Designing a nanobody against a cyanobacterial CP12 domain protein

How does a binder grip a surface where acidic and basic side chains mingle with aromatic rings? Charged groups need partners to replace the water they lose, while rings favor snug packing. That is the problem posed by this target, a CP12 domain-containing protein from Cyanobacteriota.

Target sequence: MGWFSKPKIENELGQYLPDSDAQPCTESEEIGARNRSQAQKKCEKTAEEYGGTDAQVSPTDRAGRWDCKFKVWR

Starting nanobody: QVQLVESGGGLVQAGGSLRLSCAASGYTDGISEMGWYRQAPGKERELVAGIFLKVGRTYYADSVKGRFTISRDNAKNTVYLQMNSLKPEDTAVYYCAANEYRGTFRRYWGQGTQVTVSS

Computed backbone of the complex, before any changes:
Amino acid sequence: MGWFSKPKIENELGQYLPDSDAQPCTESEEIGARNRSQAQKKCEKTAEEYGGTDAQVSPTDRAGRWDCKFKVWR
Amino acid sequence: QVQLVESGGGLVQAGGSLRLSCAASGYTDGISEMGWYRQAPGKERELVAGIFLKVGRTYYADSVKGRFTISRDNAKNTVYLQMNSLKPEDTAVYYCAANEYRGTFRRYWGQGTQVTVSS
């Protein structure tokens, strides 16, 4: 099934080895934004460029600079 | 839906170099990351190097840092692994992998190419 089959298609026989299951890893990037709302939106876009998910921002010591963290799968 | 074809493997003396290629075809616009894994006899498959295709950021296993370089040619939908200063311990079947994330993670694998490093 086209629109749905690619998210649901996991080969049960596994065209992959059991010991190579994808695992979440945290990536991070410092970004600039005027406030938390804008930082969060920018972080979500940044994560999308990596193919990542679960973007979250936290402030840094410097005003207007944010720590953007997200999960990728390797 | 995505096919990966590796090339460039072979036999080489220790200290030598090889360049592996992995060409991706099919519906590749959802692929966010490509990389190389290897598996030696009796061992588990392990990550060697990877690249996030859009941003160009790379990462390497500690055992190959400084010797191997991953790169990309987006116009050809191809990634390369330049392997320098090869050691017998690098002997393995090398597999190309491509990661797709569109709500659910999916990985595609190539057929593998043998790299043998003799002393």

Every structure here, and every gain, loss or tie, is estimated by computation rather than measured. Numbering runs sequentially along each chain, without an antibody scheme. Each candidate edits the parent sequence, meaning the best nanobody so far. The first parent has no reliably modelled position on the target.

Q: Do Y59D in CDR2 and R106V in CDR3 undermine the parent sequence?

A: Yes, predicted binding falls. A ring gives way to an acid and a positive charge is removed, but neither design docks clearly enough to show which matters.

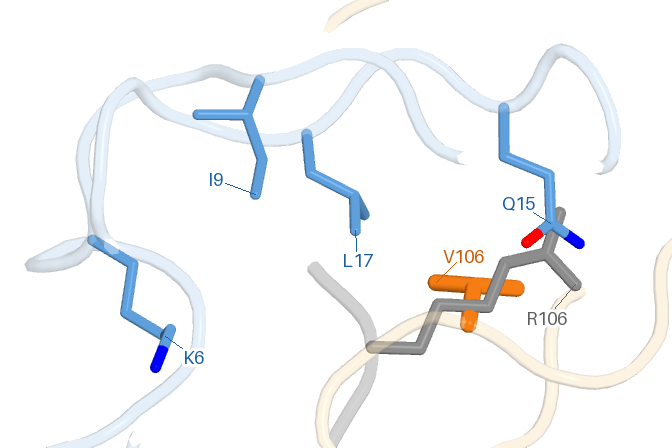
R106V is shown with the old side chain gray, the new one orange, and target K6, I9, Q15 and L17 blue. Dashes in these pictures mark polar contacts in a single prediction; the text follows the consensus of the predictions, so the two can differ.

Q: Would you expect R102K and T104V, both in CDR3, to loosen the binder's hold?

A: No, the predicted hold is about the same. These mild edits preserve charge and roughly preserve shape. Placement remains uncertain, and the parent stays.

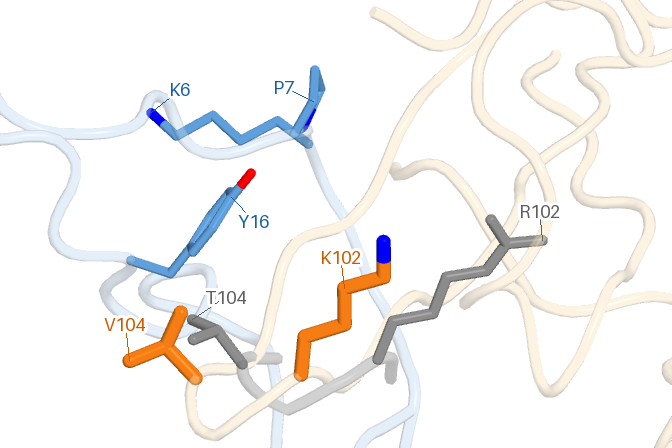
T104V and R102K appear with target K6, P7 and Y16.

Q: Do R57I in CDR2 and T104R in CDR3 compromise recognition of the target?

A: Yes, modelled recognition suffers. A positive charge effectively moves between loops, with no dependable contacts to explain the loss.

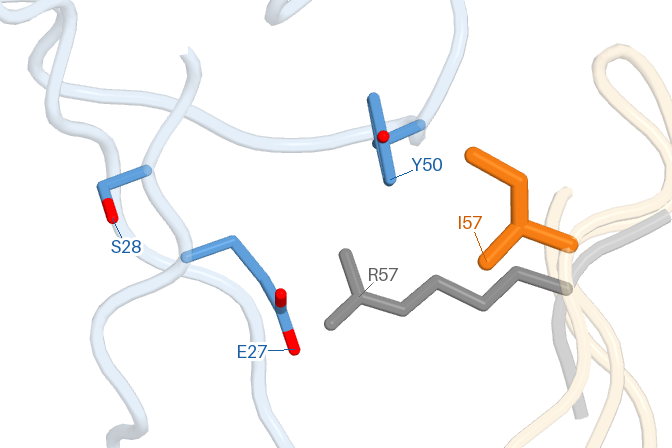
R57I appears with target E27, S28 and Y50.

Q: Would you keep or drop the candidate with F52E in CDR2 and Y101S in CDR3?

A: Drop it; predicted binding suffers. Losing both rings may remove packing surface, though the complex is too uncertain to tell.

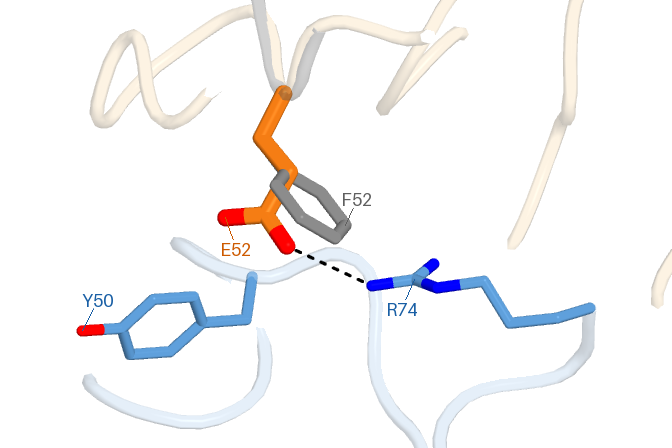
F52E is overlaid on the parent, with target Y50 and R74.

Q: Do V55Y in CDR2 and R102E in CDR3 render the binder less effective?

A: Yes, it is predicted to be less effective. Adding bulk and reversing a charge leave its placement unresolved.

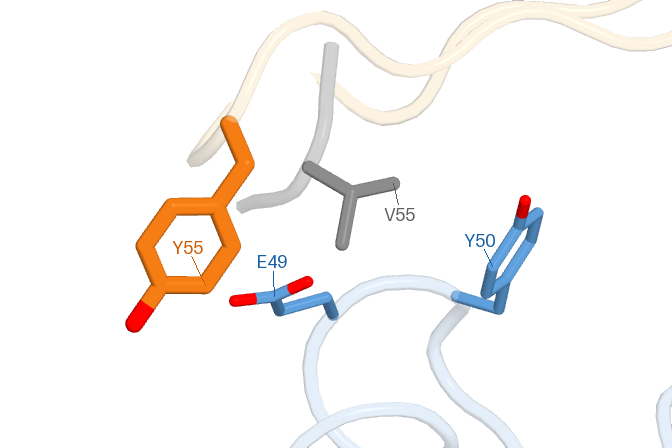
V55Y appears with target E49 and Y50.

Q: Do V55G and R57V undermine the parent sequence?

A: Yes, computed binding weakens. CDR2 loses side-chain bulk and a positive charge, and still finds no convincing fit.

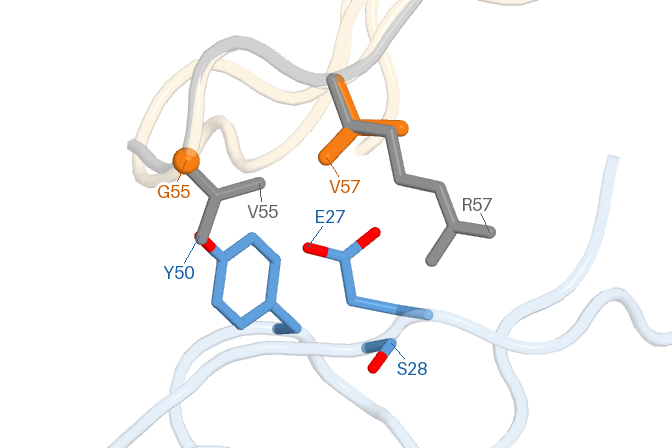
R57V and V55G are overlaid on the parent, with target E27, S28 and Y50.

Q: Would you expect Y101N and R102G in CDR3 to loosen the hold?

A: No, the expected hold is essentially unchanged, so neither edit is kept here. A defined arrangement does emerge: binder N101 hydrogen-bonds to the backbone of target G51, a natural role for an amide, while binder G102 makes no lasting contact.

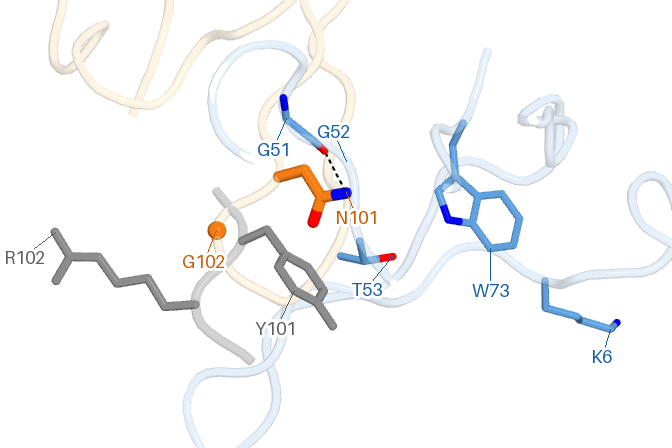
Y101N and R102G appear with target K6, G51, G52, T53 and W73.

Q: Do F52N and Y101I compromise recognition?

A: Yes, predicted recognition declines. An amide and a branched hydrocarbon replace the rings, and no trustworthy structure shows why this fares worse.

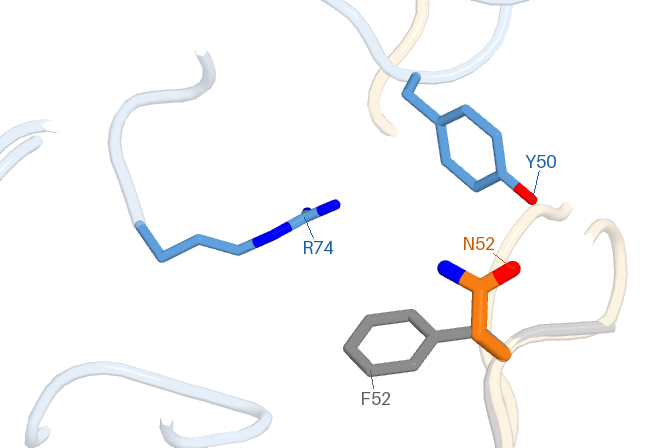
F52N is overlaid on the parent, with target Y50 and R74.

Q: Would you keep or drop F52D paired with R107K in CDR3?

A: Drop it; modelled binding suffers. Trading a ring for a short acid is the more drastic edit, but without a clear fit either could be responsible.

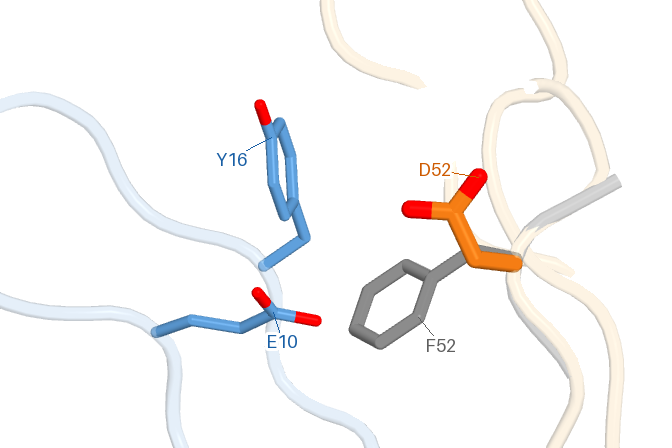
F52D is overlaid on the parent, with target E10 and Y16.

Q: Do R102V and R107D render the binder less effective?

A: Yes, weaker binding is expected. CDR3 loses two arginines and gains an acid, which might suit the target's acidic patches poorly, although docking remains unsettled.

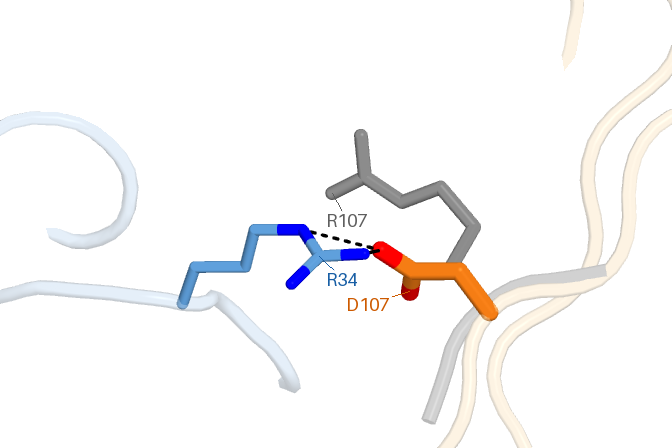
R107D is overlaid on the parent, with target R34.

Q: Do F52H in CDR2 and F105Q in CDR3 undermine the parent sequence?

A: Yes, predicted binding drops. Both phenylalanines become more polar residues, with no reliable contacts to interpret.

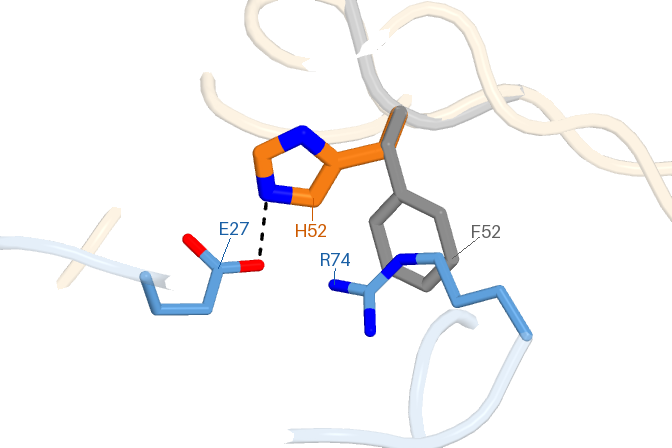
F52H is overlaid on the parent, with target E27 and R74.

Q: Would you expect R57I and R107W to loosen the hold?

A: Yes, the computed hold loosens. Exchanging positive charges for hydrophobic surface yields no credible fit, and the starting nanobody remains the parent sequence.

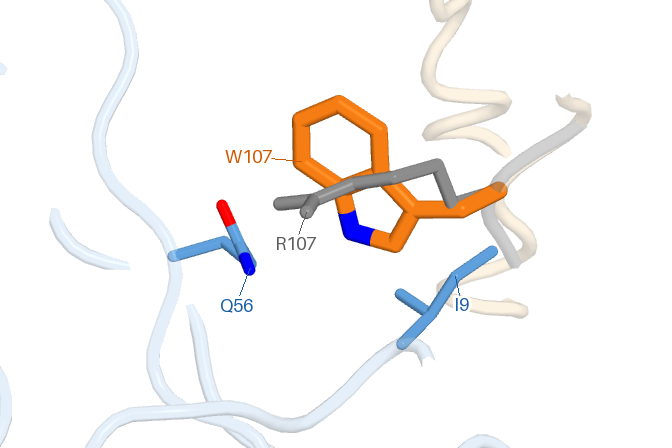
R107W is overlaid on the parent, with target I9 and Q56.

Q: Do F52Y and Y101N compromise recognition?

A: No, predicted recognition improves, and this candidate becomes the parent sequence. The nanobody now has a defined position. Its Y52 packs against target E27 and Y50 and hydrogen-bonds to target E27 and R74, while its N101 bonds to the backbone of target G51.

Tyrosine keeps the phenyl ring and adds a hydroxyl at its tip, a combination that glutamate, asparagine, aspartate and histidine lack. That plausibly explains the gain, especially as Y101N only ties when paired with R102G, but F52Y is not tested alone.

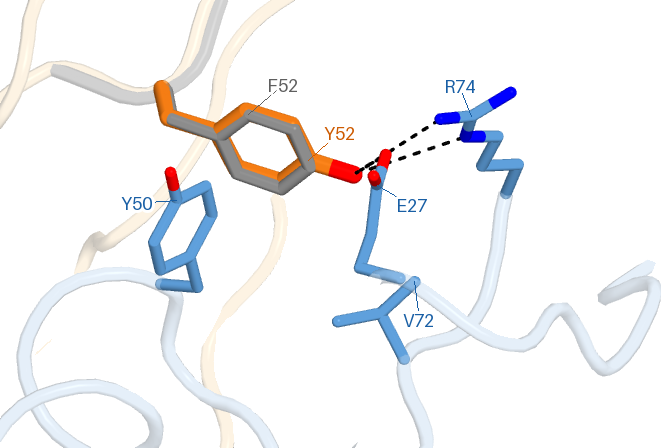
F52Y is overlaid on the parent, with target E27, Y50, V72 and R74.

Q: Would you keep or drop the candidate with S32P in CDR1 and R102G in CDR3?

A: Keep it; predicted binding improves, and both edits carry forward. Binder S32 only grazes target Y50 and G51, whereas P32 rests against them. Proline may supply nonpolar surface and stiffen the loop. Binder position 102 has no persistent contact before or after, though glycine could alter how CDR3 bends. The nanobody shifts and its N101 loses the bond to target G51, so that bond appears dispensable.

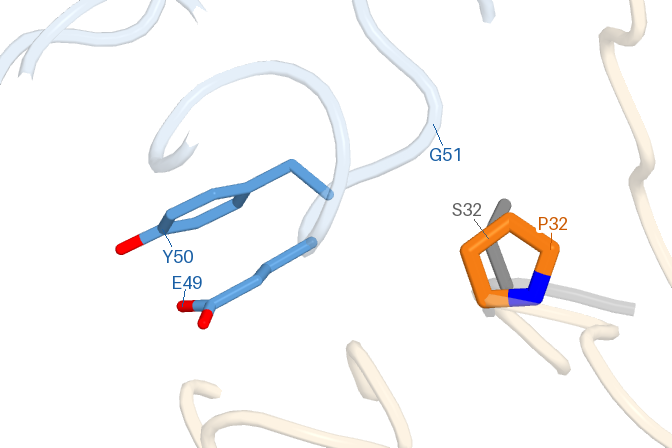
S32P appears with target E49, Y50 and G51.

Q: Do E33H in CDR1 and R57K in CDR2 render the binder less effective?

A: No, it is predicted to be more effective, and becomes the parent sequence. Binder K57 retains arginine's salt bridge to target E27 and its packing against Y50, but gives up hydrogen bonds to target Y50 and the S28 backbone. Binder E33 brushes target W73 and R74, and H33 brushes only R74.

Elsewhere, binder R45 gains a salt bridge to target D21, while binder R107 stops packing against target D19. The new bridge or the removal of an acid may help, but the two edits cannot be separated.

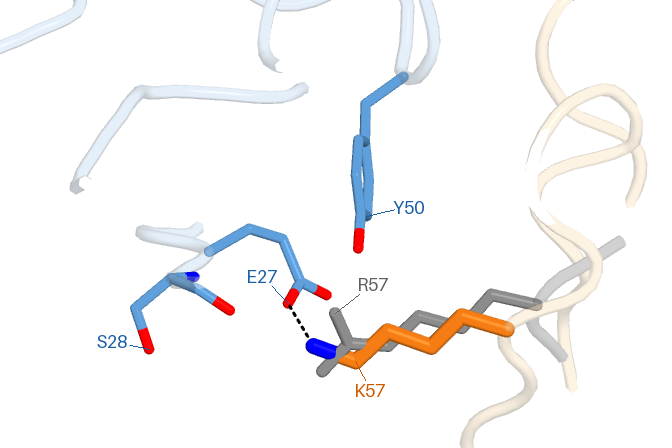
R57K appears with target E27, S28 and Y50.

Q: Do K57R and R106Y undermine what the parent sequence already does well?

A: Yes, modelled binding weakens, so the parent stays. Binder R57 keeps the contacts with target E27 and Y50 and regains the bond to the S28 backbone. Binder R106 lies against target Y16, whereas Y106 meets target L17, and the nanobody shifts. Either edit may be at fault; restoring a hydrogen bond does not ensure a gain.

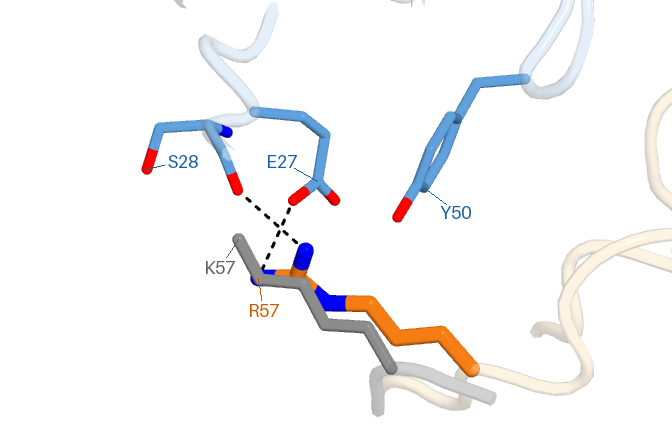
K57R appears with target E27, S28 and Y50.

Q: Would you expect K57L and Y59F in CDR2 to loosen the hold?

A: Yes, the predicted hold loosens greatly, and the candidate is dropped. In the parent, K57 pairs with target E27 and leans on target Y50, while Y59 lies against target R74. With both edits, the nanobody can no longer be placed reliably. Leucine cannot form the salt bridge, a likely cause, though losing the tyrosine hydroxyl may also matter.

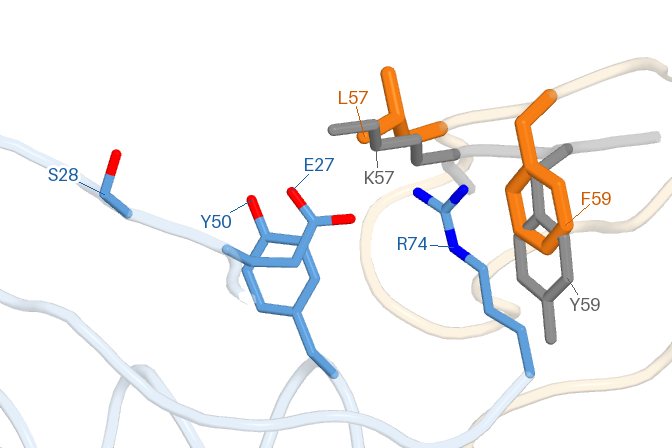
K57L and Y59F appear with target E27, S28, Y50 and R74.

The best design overall carries S32P, E33H, F52Y, R57K, Y101N and R102G. It is predicted to bind far better than the start, with moderate confidence in its interface.

Final sequence: QVQLVESGGGLVQAGGSLRLSCAASGYTDGIPHMGWYRQAPGKERELVAGIYLKVGKTYYADSVKGRFTISRDNAKNTVYLQMNSLKPEDTAVYYCAANENGGTFRRYWGQGTQVTVSS

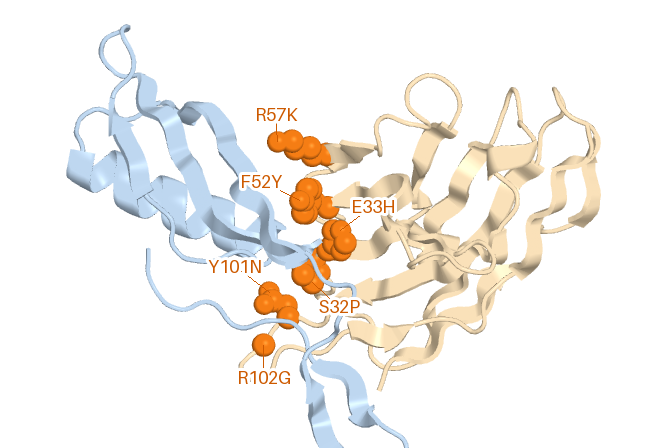
The final complex shows the target in pale blue, the binder in pale orange and the changed side chains as orange spheres.

The predictions favor a CDR2 that combines rings and positive charge around target E27, Y50 and R74. That means tyrosine at binder position 52 for packing and hydrogen bonds, lysine at 57 for the salt bridge, and Y59 against target R74. Compact nonpolar P32 and V55 on the binder add packing against target Y50.

Unchanged residues carry much of the remaining modelled interface. Binder F105 and R107 make backbone-to-backbone hydrogen bonds with target K8, binder N99 bonds to the backbone of target W73, and binder R106 rests on target Y16. Binder R107 and R45 supply positive partners for target D19 and D21, respectively. Framework W109 also meets those acids, while framework Y37 and L47 pack against target R74.

The predictions disfavor acids or smaller polar residues at binder position 52, aliphatic residues at 57, and replacing Y59, R106 or R107. Because every edit comes paired with another, these warnings are trends rather than isolated effects.